# Computational notebook: a nanobody against a sulfur carrier protein

## The chemical problem

The target is the molybdopterin synthase sulfur carrier subunit from Bacillaceae, a small protein whose C-terminal Gly-Gly tail carries sulfur for molybdopterin synthesis. The binder is a nanobody, a single antibody domain that reaches its target mainly through three loops, CDR1 to CDR3. Structures and binding outcomes alike are computed by a model that scores the interface; nothing here is measured.

Target sequence: MVKILFFAGLAEKTGKREMQIDEGTNWQVGQLRDWLQEQYPQAKSELSHSMIAVNEEYATKDEWINDQDVVAFIPPVSGG

Starting binder sequence: EVQLVESGGGLVQPGGSLRLSCAASGRISSTYHVGWYRQAPGKGRELVAGILVRSGSTGYADSVKGRFTISRDNAKNTLYLQMNSLRPEDTAVYYCAFLIRDPDDPDGADDFYWGQGTLVTVSS

Backbone model:
């Protein structure tokens, strides 16, 4: 299982601060982002522009996701 | 509550350098991410550089890699951005931001806390 953290406007648009999914293991970060955009079309722009961390380290779209990884999406925020 | 005060912006020639500072105070113990963001006229706010607090991992926008360096002094609760080799396209208001997630506040949203911004103008 992969754990996903949603921050700020992403949490509002998805309706959750975190979720666990069976998908995502042995995906690259970019594949997980694309899958989430399909699940939450209302958050597509925020997901596209989010910084992504895997296990509290910044990750690129090409980084691989392992079982039990925690993937955080930190959106660009129009707040403030 | 969190208070952020930026300083160090100004007018500088292309190729020049500036160092931005952000003094933080208040309840910052649950901070997940700290960073510098910028907003050019007519554009959205974009991340320039960030630090993930627990690991110390740093990240940079491609447009500033090799030119900008983010750092912090935990004893002073101060975040810095050293900007070298400045270009006209770096002109923007620069904002310090703390992303805070309080696990003990189930009703609270994680929020970015922002400073007021400091203007950086790169022009000959």
């Amino acid at each position: 299982m992969v754990k996903i953290l949603f921050f700020a406007g992403l949490a509002e648009k998805t309706g959750k601060r975190e979720m666990q999914i069976d998908e995502g293991t042995n995906w690259q970060v970019g594949q997980l982002r694309d899958w989430l955009q399909e699940q939450y079309p209302q958050a597509k722009s925020e997901l596209s522009h989010s910084m992504i961390a895997v296990n509290e380290e910044y990750a690129t779209k090409d980084e691989w996701i392992n079982d039990q990884d925690v993937v955080a999406f930190i959106p660009p925020v129009s707040g403030g | 509550e969190v208070q952020l005060v930026e300083s160090g912006g100004g007018l500088v020639q292309p190729g020049g350098s500036l160092r931005l500072s952000c003094a933080a105070s208040g309840r910052i113990s649950s901070t997940y991410h700290v960073g510098w963001y910028r907003q050019a006229p007519g554009k959205g706010r974009e991340l320039v550089a960030g630090i993930l607090v627990r690991s110390g991992s740093t990240g940079y926008a491609d447009s500033v890699k090799g030119r900008f360096t983010i750092s912090r002094d935990n004893a002073k609760n101060t975040l810095y951005l050293q900007m070298n080799s400045l270009r006209p396209e770096d002109t923007a208001v620069y904002y310090c931001a703390f992303l805070i997630r309080d696990p003990d506040d189930p009703d609270g949203a994680d929020d970015f806390y922002w400073g007021q911004g400091t203007l950086v103008t790169v022009s000959s």

Numbering runs sequentially along each chain, not by an antibody scheme.

The site on the target mixes several kinds of chemistry. Phe7, Met51, Ala72 and Ile74 form a greasy surface. Beside it, a loop carries two acids, Glu56 and Glu57, followed by Tyr58. Arg17 adds a positive charge at another edge, and the tail, from Pro75 to Gly79, offers small side chains and exposed backbone. A binder has to cover the grease, answer the charges and satisfy the backbone at once.

Each candidate below is built on the current lead, which at first is the starting binder.

## Candidate 1: Y32R with H33M

Both swaps fall in the binder's CDR1. In the lead, Tyr32 lies against the target's Phe7, Glu56, Ala72 and Ile74, while His33 hydrogen-bonds to the target's Tyr58 and touches Ile74.

Predicted binding is far weaker, and the lead stays. The model cannot place either new side chain with confidence, so there are no new contacts to read. A likely factor is that arginine puts a charged, flexible chain where a tyrosine ring had covered greasy surface.

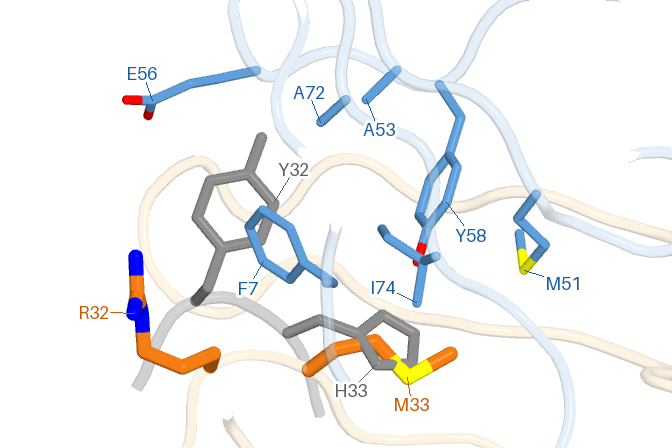
Y32R and H33M near the target's Phe7, Glu56, Tyr58, Ala72 and Ile74, with the old side chains gray, the new ones orange and the target's residues blue. In every panel, a dashed line is a polar contact in that particular model; the discussion ignores those that don't recur across predictions.

## Candidate 2: Y32M with I51V

Tyr32 is swapped again, with the same contacts as before. Ile51, in CDR2, makes only marginal contact with the target's Tyr58, and valine shortens it slightly.

This candidate is predicted to bind worse, and the lead is unchanged. Neither new residue gets a trustworthy position. Methionine is greasy but has no ring, so it may cover the Phe7 and Ala72 surface less well than tyrosine.

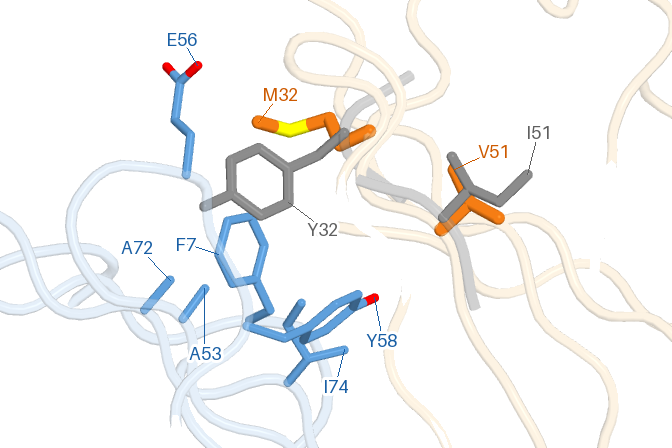
Y32M and I51V near the target's Phe7, Glu56, Tyr58, Ala72 and Ile74.

## Candidate 3: Y32H with L99Y

This candidate pairs Tyr32 with Leu99 of CDR3. Both touch the target's Phe7 and Ile74, and Tyr32 also reaches Glu56 and Ala72.

Computed binding goes down sharply, and the lead holds. The modelled placement of both residues is too uncertain to interpret. One plausible cause is polarity: histidine is smaller and more polar than tyrosine, and so a poorer match for grease.

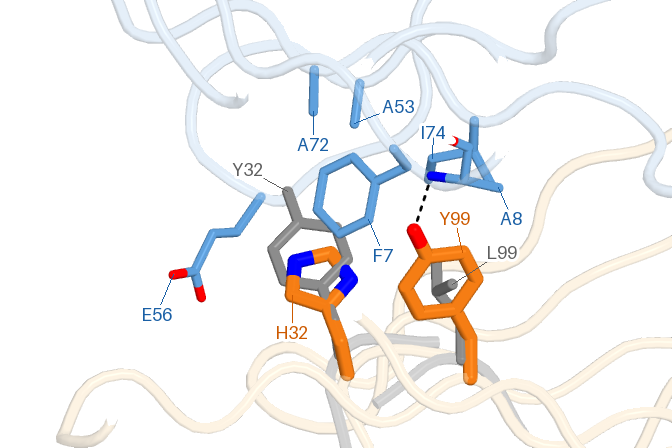
Y32H and L99Y near the target's Phe7, Glu56, Ala72 and Ile74.

## Candidate 4: H33Y with L52D

His33 holds its hydrogen bond to the target's Tyr58 and its contact with Ile74. Leu52, in CDR2, rests on the target's Glu56, Glu57 and Tyr58.

By the score this candidate is greatly inferior, so the lead remains. No reliable position emerges for Tyr33 or Asp52. The probable problem is charge, since L52D sets a negative side chain beside two negative glutamates.

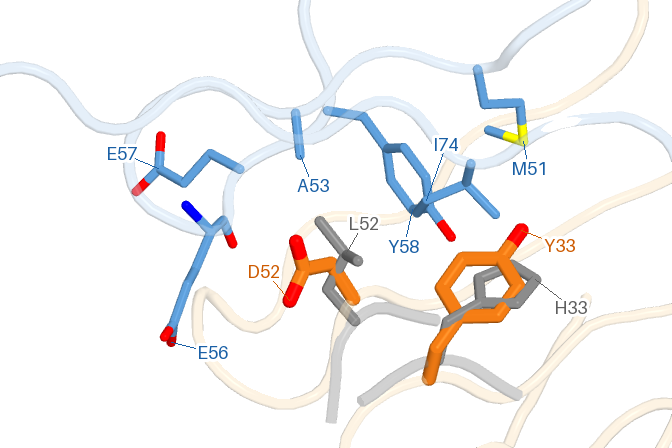
H33Y and L52D near the target's Glu56, Glu57, Tyr58 and Ile74, with the variant laid onto the earlier design's pose.

## Candidate 5: H33M with D110Y

H33M returns with a different partner. His33 still bonds to the target's Tyr58 and touches Ile74. Asp110, in CDR3, touches the target's Phe7 and forms a salt bridge with Arg17.

Predicted affinity is higher, and this candidate becomes the current lead. Met33 now has only a glancing contact with the target's Tyr58. Tyr110 keeps the contact with Phe7, gives up the salt bridge, and shares a backbone-to-backbone hydrogen bond with the target's Ala8. Nearby, the binder's Asp107 gains a backbone hydrogen bond to Arg17, while Arg101 loses its contacts with Phe6 and Phe7. An aromatic ring probably suits Phe7 better than a carboxylate does, though the two swaps are not separated.

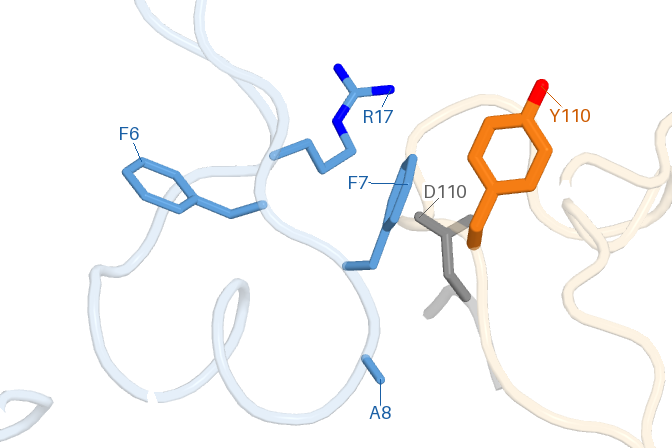
D110Y near the target's Phe6, Phe7, Ala8 and Arg17.

## Candidate 6: I28T with S30G

Both positions are in CDR1, and neither Ile28 nor Ser30 has a steady contact with the target.

The new version is superior by the score and is carried forward as the lead. Thr28 and Gly30 do not touch the target either. The changes appear elsewhere: the binder's Tyr37 side chain now hydrogen-bonds to the backbone of the target's Pro75 and rests on Pro76, and Arg45 pairs backbone to backbone with Val77. Leu99 loses its contact with Ile74. How two residues without contacts lead to this is not something the contacts explain.

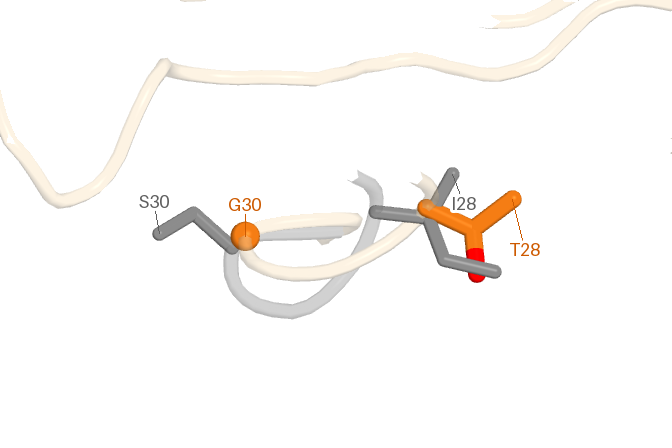
I28T and S30G, with no target residue close enough to be drawn.

## Candidate 7: Y32F with F112V

In the lead, Tyr32 touches the target's Phe7, Glu56 and Ala72. Phe112, in CDR3, covers Ala8, Pro75 and Val77 near the target's tail.

Predicted binding is much weaker, and the lead is kept. Neither Phe32 nor Val112 is placed with any certainty. Valine is much smaller than phenylalanine and would probably leave part of the tail surface uncovered. Y32F removes only a hydroxyl, for which the lead shows no bond to the target, so its share is unclear.

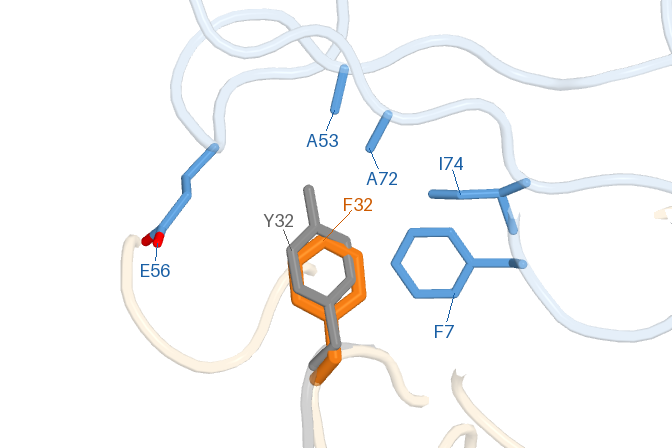
Y32F near the target's Phe7, Glu56, Ala72 and Ile74.

## Candidate 8: L52M with S55N

Both swaps are in CDR2. Leu52 rests on the target's Glu56, Glu57 and Tyr58, and the Ser55 side chain hydrogen-bonds to the backbone of Glu56.

Computed binding goes down, and the lead does not change. Here the model does give a readable interface. Met52 keeps Glu56 and Tyr58, trades Glu57 for Ile74, and Asn55 preserves the bond to the Glu56 backbone. Further off, the binder's Tyr110 loses its backbone pairing with the target's Ala8. That loss may contribute, but the local contacts alone do not account for the result.

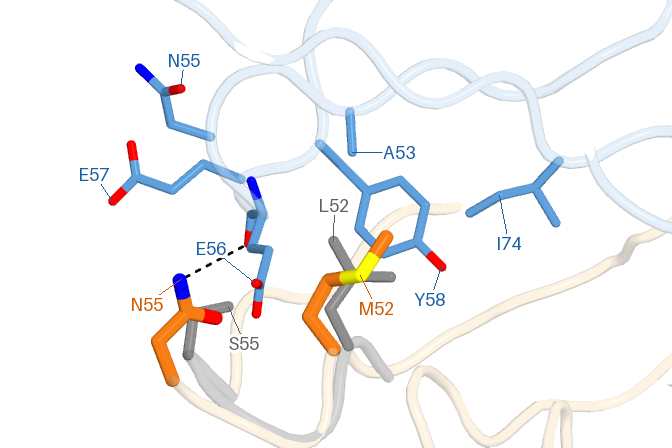
L52M and S55N near the target's Glu56, Glu57, Tyr58 and Ile74.

## Candidate 9: S57D with I100Q

Ser57, in CDR2, touches the target's Glu57, and its side chain hydrogen-bonds to the backbone of Tyr58. Ile100, in CDR3, has no steady contact with the target.

This candidate is predicted to bind better and takes over as the current lead. Asp57 keeps both of Ser57's interactions and adds contact with the Tyr58 side of the loop. Gln100 still touches nothing steadily. Elsewhere, Met33 now rests on the target's Ile74, and Gly50 gains a backbone hydrogen bond to Tyr58. Charge alone would argue against an aspartate near Glu57, so the extra contacts around Tyr58 are the likelier help, with I100Q's part unknown.

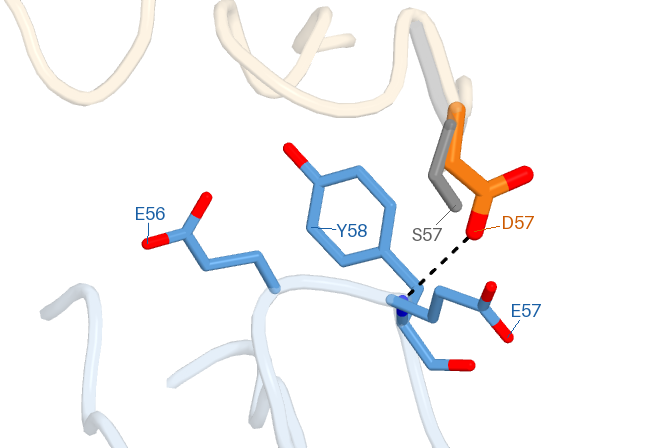
S57D near the target's Glu56, Glu57 and Tyr58.

## Candidate 10: G50L with D107P

Gly50, in CDR2, uses its backbone to hydrogen-bond to the target's Tyr58. Asp107, in CDR3, is only marginally in contact with Arg17.

Predicted affinity is far lower, leaving the lead in place. The model settles on no clear position for Leu50 or Pro107. Leucine adds bulk where glycine has no side chain, which could crowd a close approach.

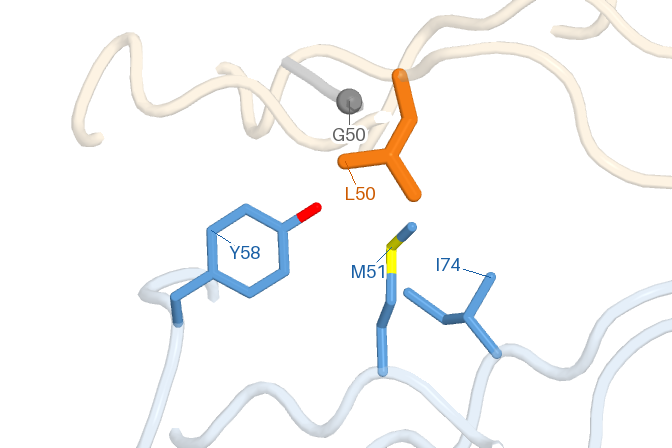
G50L near the target's Met51, Tyr58 and Ile74.

## Candidate 11: D57K with Y110K

Asp57 touches the target's Glu57 and Tyr58 and hydrogen-bonds through its side chain to the Tyr58 backbone. Tyr110 covers Phe7 and pairs backbone to backbone with Ala8.

By the score the double swap is far inferior, and the lead stands. Lys57 reaches only the target's Glu57, losing the bond to Tyr58, and Lys110 has no steady contact at all. The binder's Arg54 also loses its salt bridge with Glu56. Lysine's opposite charge near Glu57 does not rescue the pair, perhaps because a charged chain at 110 cannot replace an aromatic ring on Phe7.

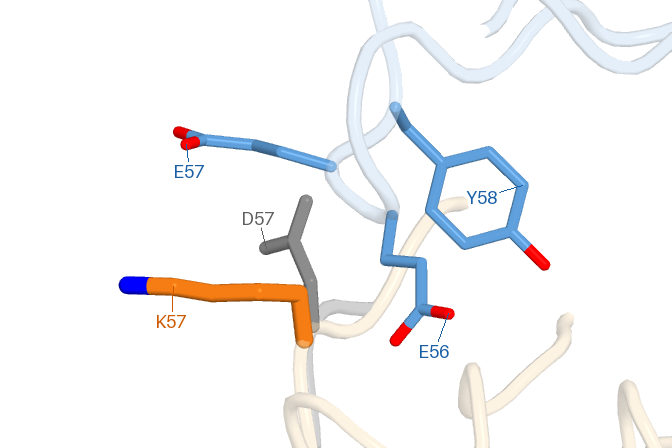
D57K near the target's Glu56, Glu57 and Tyr58.

## Candidate 12: L99I with Y110F

Both residues belong to CDR3 and touch the target's Phe7. Tyr110 also has its backbone pairing with Ala8.

Computed binding drops by a large margin, so nothing is carried forward. Yet Ile99 and Phe110 keep every contact listed for the residues they replace. The visible losses are at the binder's Asp111, which no longer touches Ala8 or sits near Glu12. These contacts do not explain so large a fall.

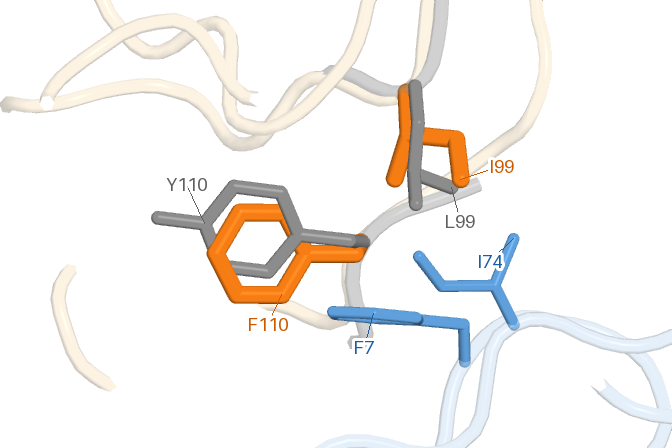
L99I and Y110F near the target's Phe7 and Ile74.

## Candidate 13: Y32F with L52Y

Y32F comes back, now with Leu52 changed as well. Tyr32 covers the target's Phe7, Glu56 and Ala72; Leu52 covers Glu56, Glu57 and Tyr58.

Predicted binding is again far weaker, and the lead persists. Both new rings lack a dependable modelled position. Tyrosine is bulkier than leucine and may not fit the space at 52.

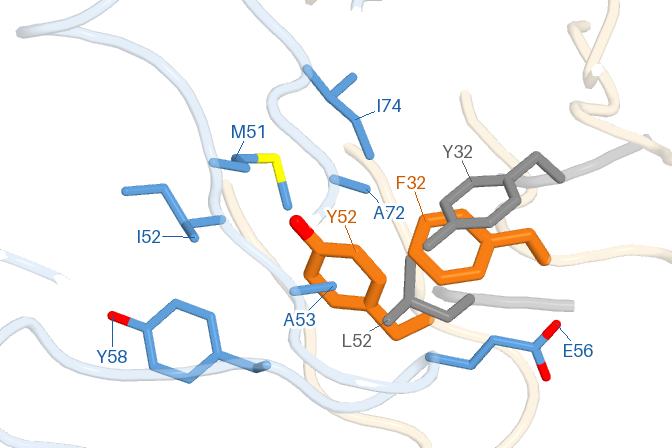
Y32F and L52Y near the target's Phe7, Glu56, Tyr58, Ala72 and Ile74.

## Candidate 14: L52Y with P106W

L52Y is repeated, this time beside a swap in CDR3. Leu52 has the contacts just described, and Pro106 only grazes the target's Arg17.

The candidate is predicted to bind much worse, and the lead is retained. Tyr52 and Trp106 are both left without a confident placement. Each swap adds bulk, a plausible source of trouble, but their effects cannot be told apart.

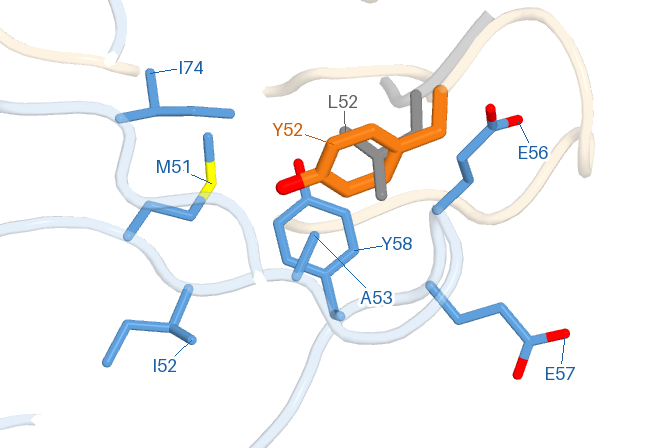
L52Y near the target's Met51, Glu56, Glu57, Tyr58 and Ile74.

## Candidate 15: L99F with D111V

Leu99 touches the target's Phe7. Asp111, also in CDR3, touches Ala8 and sits close to Glu12, a pairing of like charges that valine would remove.

Predicted affinity falls steeply, and the lead is unchanged. The model offers no firm position for either residue. Phenylalanine's greater size may be a poor fit at 99; relief of the like charges, if it helps, is not enough.

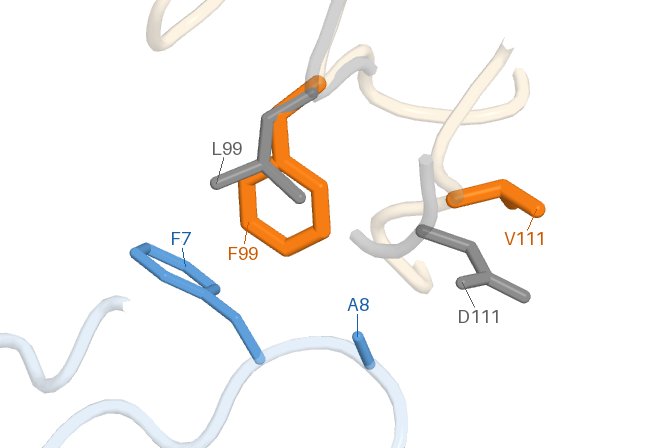
L99F and D111V near the target's Phe7 and Ala8, with the variant laid onto the earlier design's pose.

## Candidate 16: G50L with G59W

G50L is tried with a second glycine swap in CDR2. Gly50 has its backbone bond to the target's Tyr58, and Gly59 lies at the margin of Met51 and Tyr58.

This one is inferior by the score, again by a wide margin, and is not adopted. Leu50 does reach Ile74 and Trp59 does cover Met51, but the whole binder shifts. Met33 loses Ile74, and the bonds from Tyr37 and Arg45 to the target's Pro75 and Val77 disappear. The added bulk probably forces the shift, costing more than the new greasy contacts return.

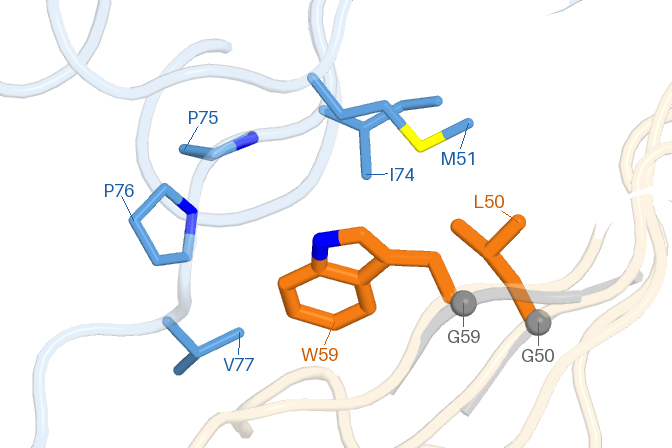
G50L and G59W near the target's Met51, Ile74, Pro75, Pro76 and Val77, with the old binder laid onto the new pose.

## The final lead

The best design is the one from candidate 9, carrying I28T, S30G, H33M, S57D, I100Q and D110Y. It is predicted to bind far better than the starting binder, with a confidently modelled interface.

Final binder sequence: EVQLVESGGGLVQPGGSLRLSCAASGRTSGTYMVGWYRQAPGKGRELVAGILVRSGDTGYADSVKGRFTISRDNAKNTLYLQMNSLRPEDTAVYYCAFLQRDPDDPDGAYDFYWGQGTLVTVSS

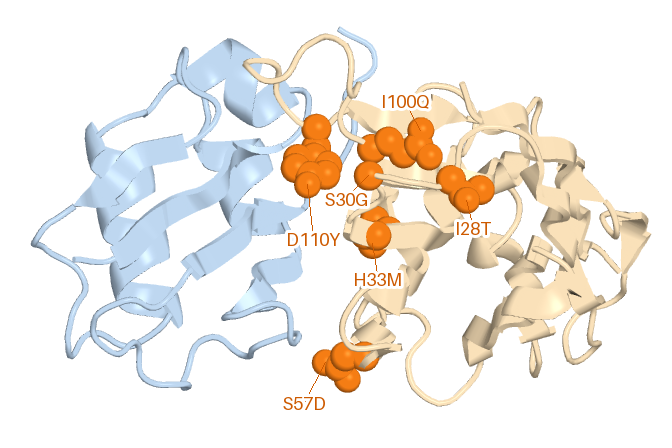
The whole final complex, with the target pale blue, the binder pale orange and the side chains that differ from the start as orange spheres.

## What this target wants from a binder

On the greasy surface, the predictions favor tyrosine at binder position 32, against the target's Phe7, Glu56 and Ala72. Arginine, methionine, histidine and phenylalanine all appear in lower-scoring candidates, though always beside another swap. Leucine at 99 is likewise favored over tyrosine, isoleucine and phenylalanine, with the same caution. At 110, an aromatic residue on Phe7 looks useful: tyrosine arrives in a gain, while lysine and phenylalanine appear in large losses, the latter unexplained. Methionine at 33 is supported only with the right partners, since it occurs in both a loss and a gain.

Along the acidic loop, the predictions favor a medium-sized greasy leucine at 52; aspartate, methionine and tyrosine all come with losses. Arg54 answers Glu56 with opposite charge. A short polar side chain at 57 can bond to the Tyr58 backbone, and aspartate there belongs to a gain, whereas lysine belongs to a loss. Glycine at 50 seems to allow close approach, and both candidates with leucine there score far lower.

At the tail, Phe112 covers Ala8, Pro75 and Val77, while Tyr37 and Arg45 bond to the exposed backbone.

What the predictions advise against is added bulk at the CDR2 glycines, negative charge at 52, and lysine in place of the aromatic ring at 110. Because every candidate joins two swaps, these remain leanings, best tested one swap at a time.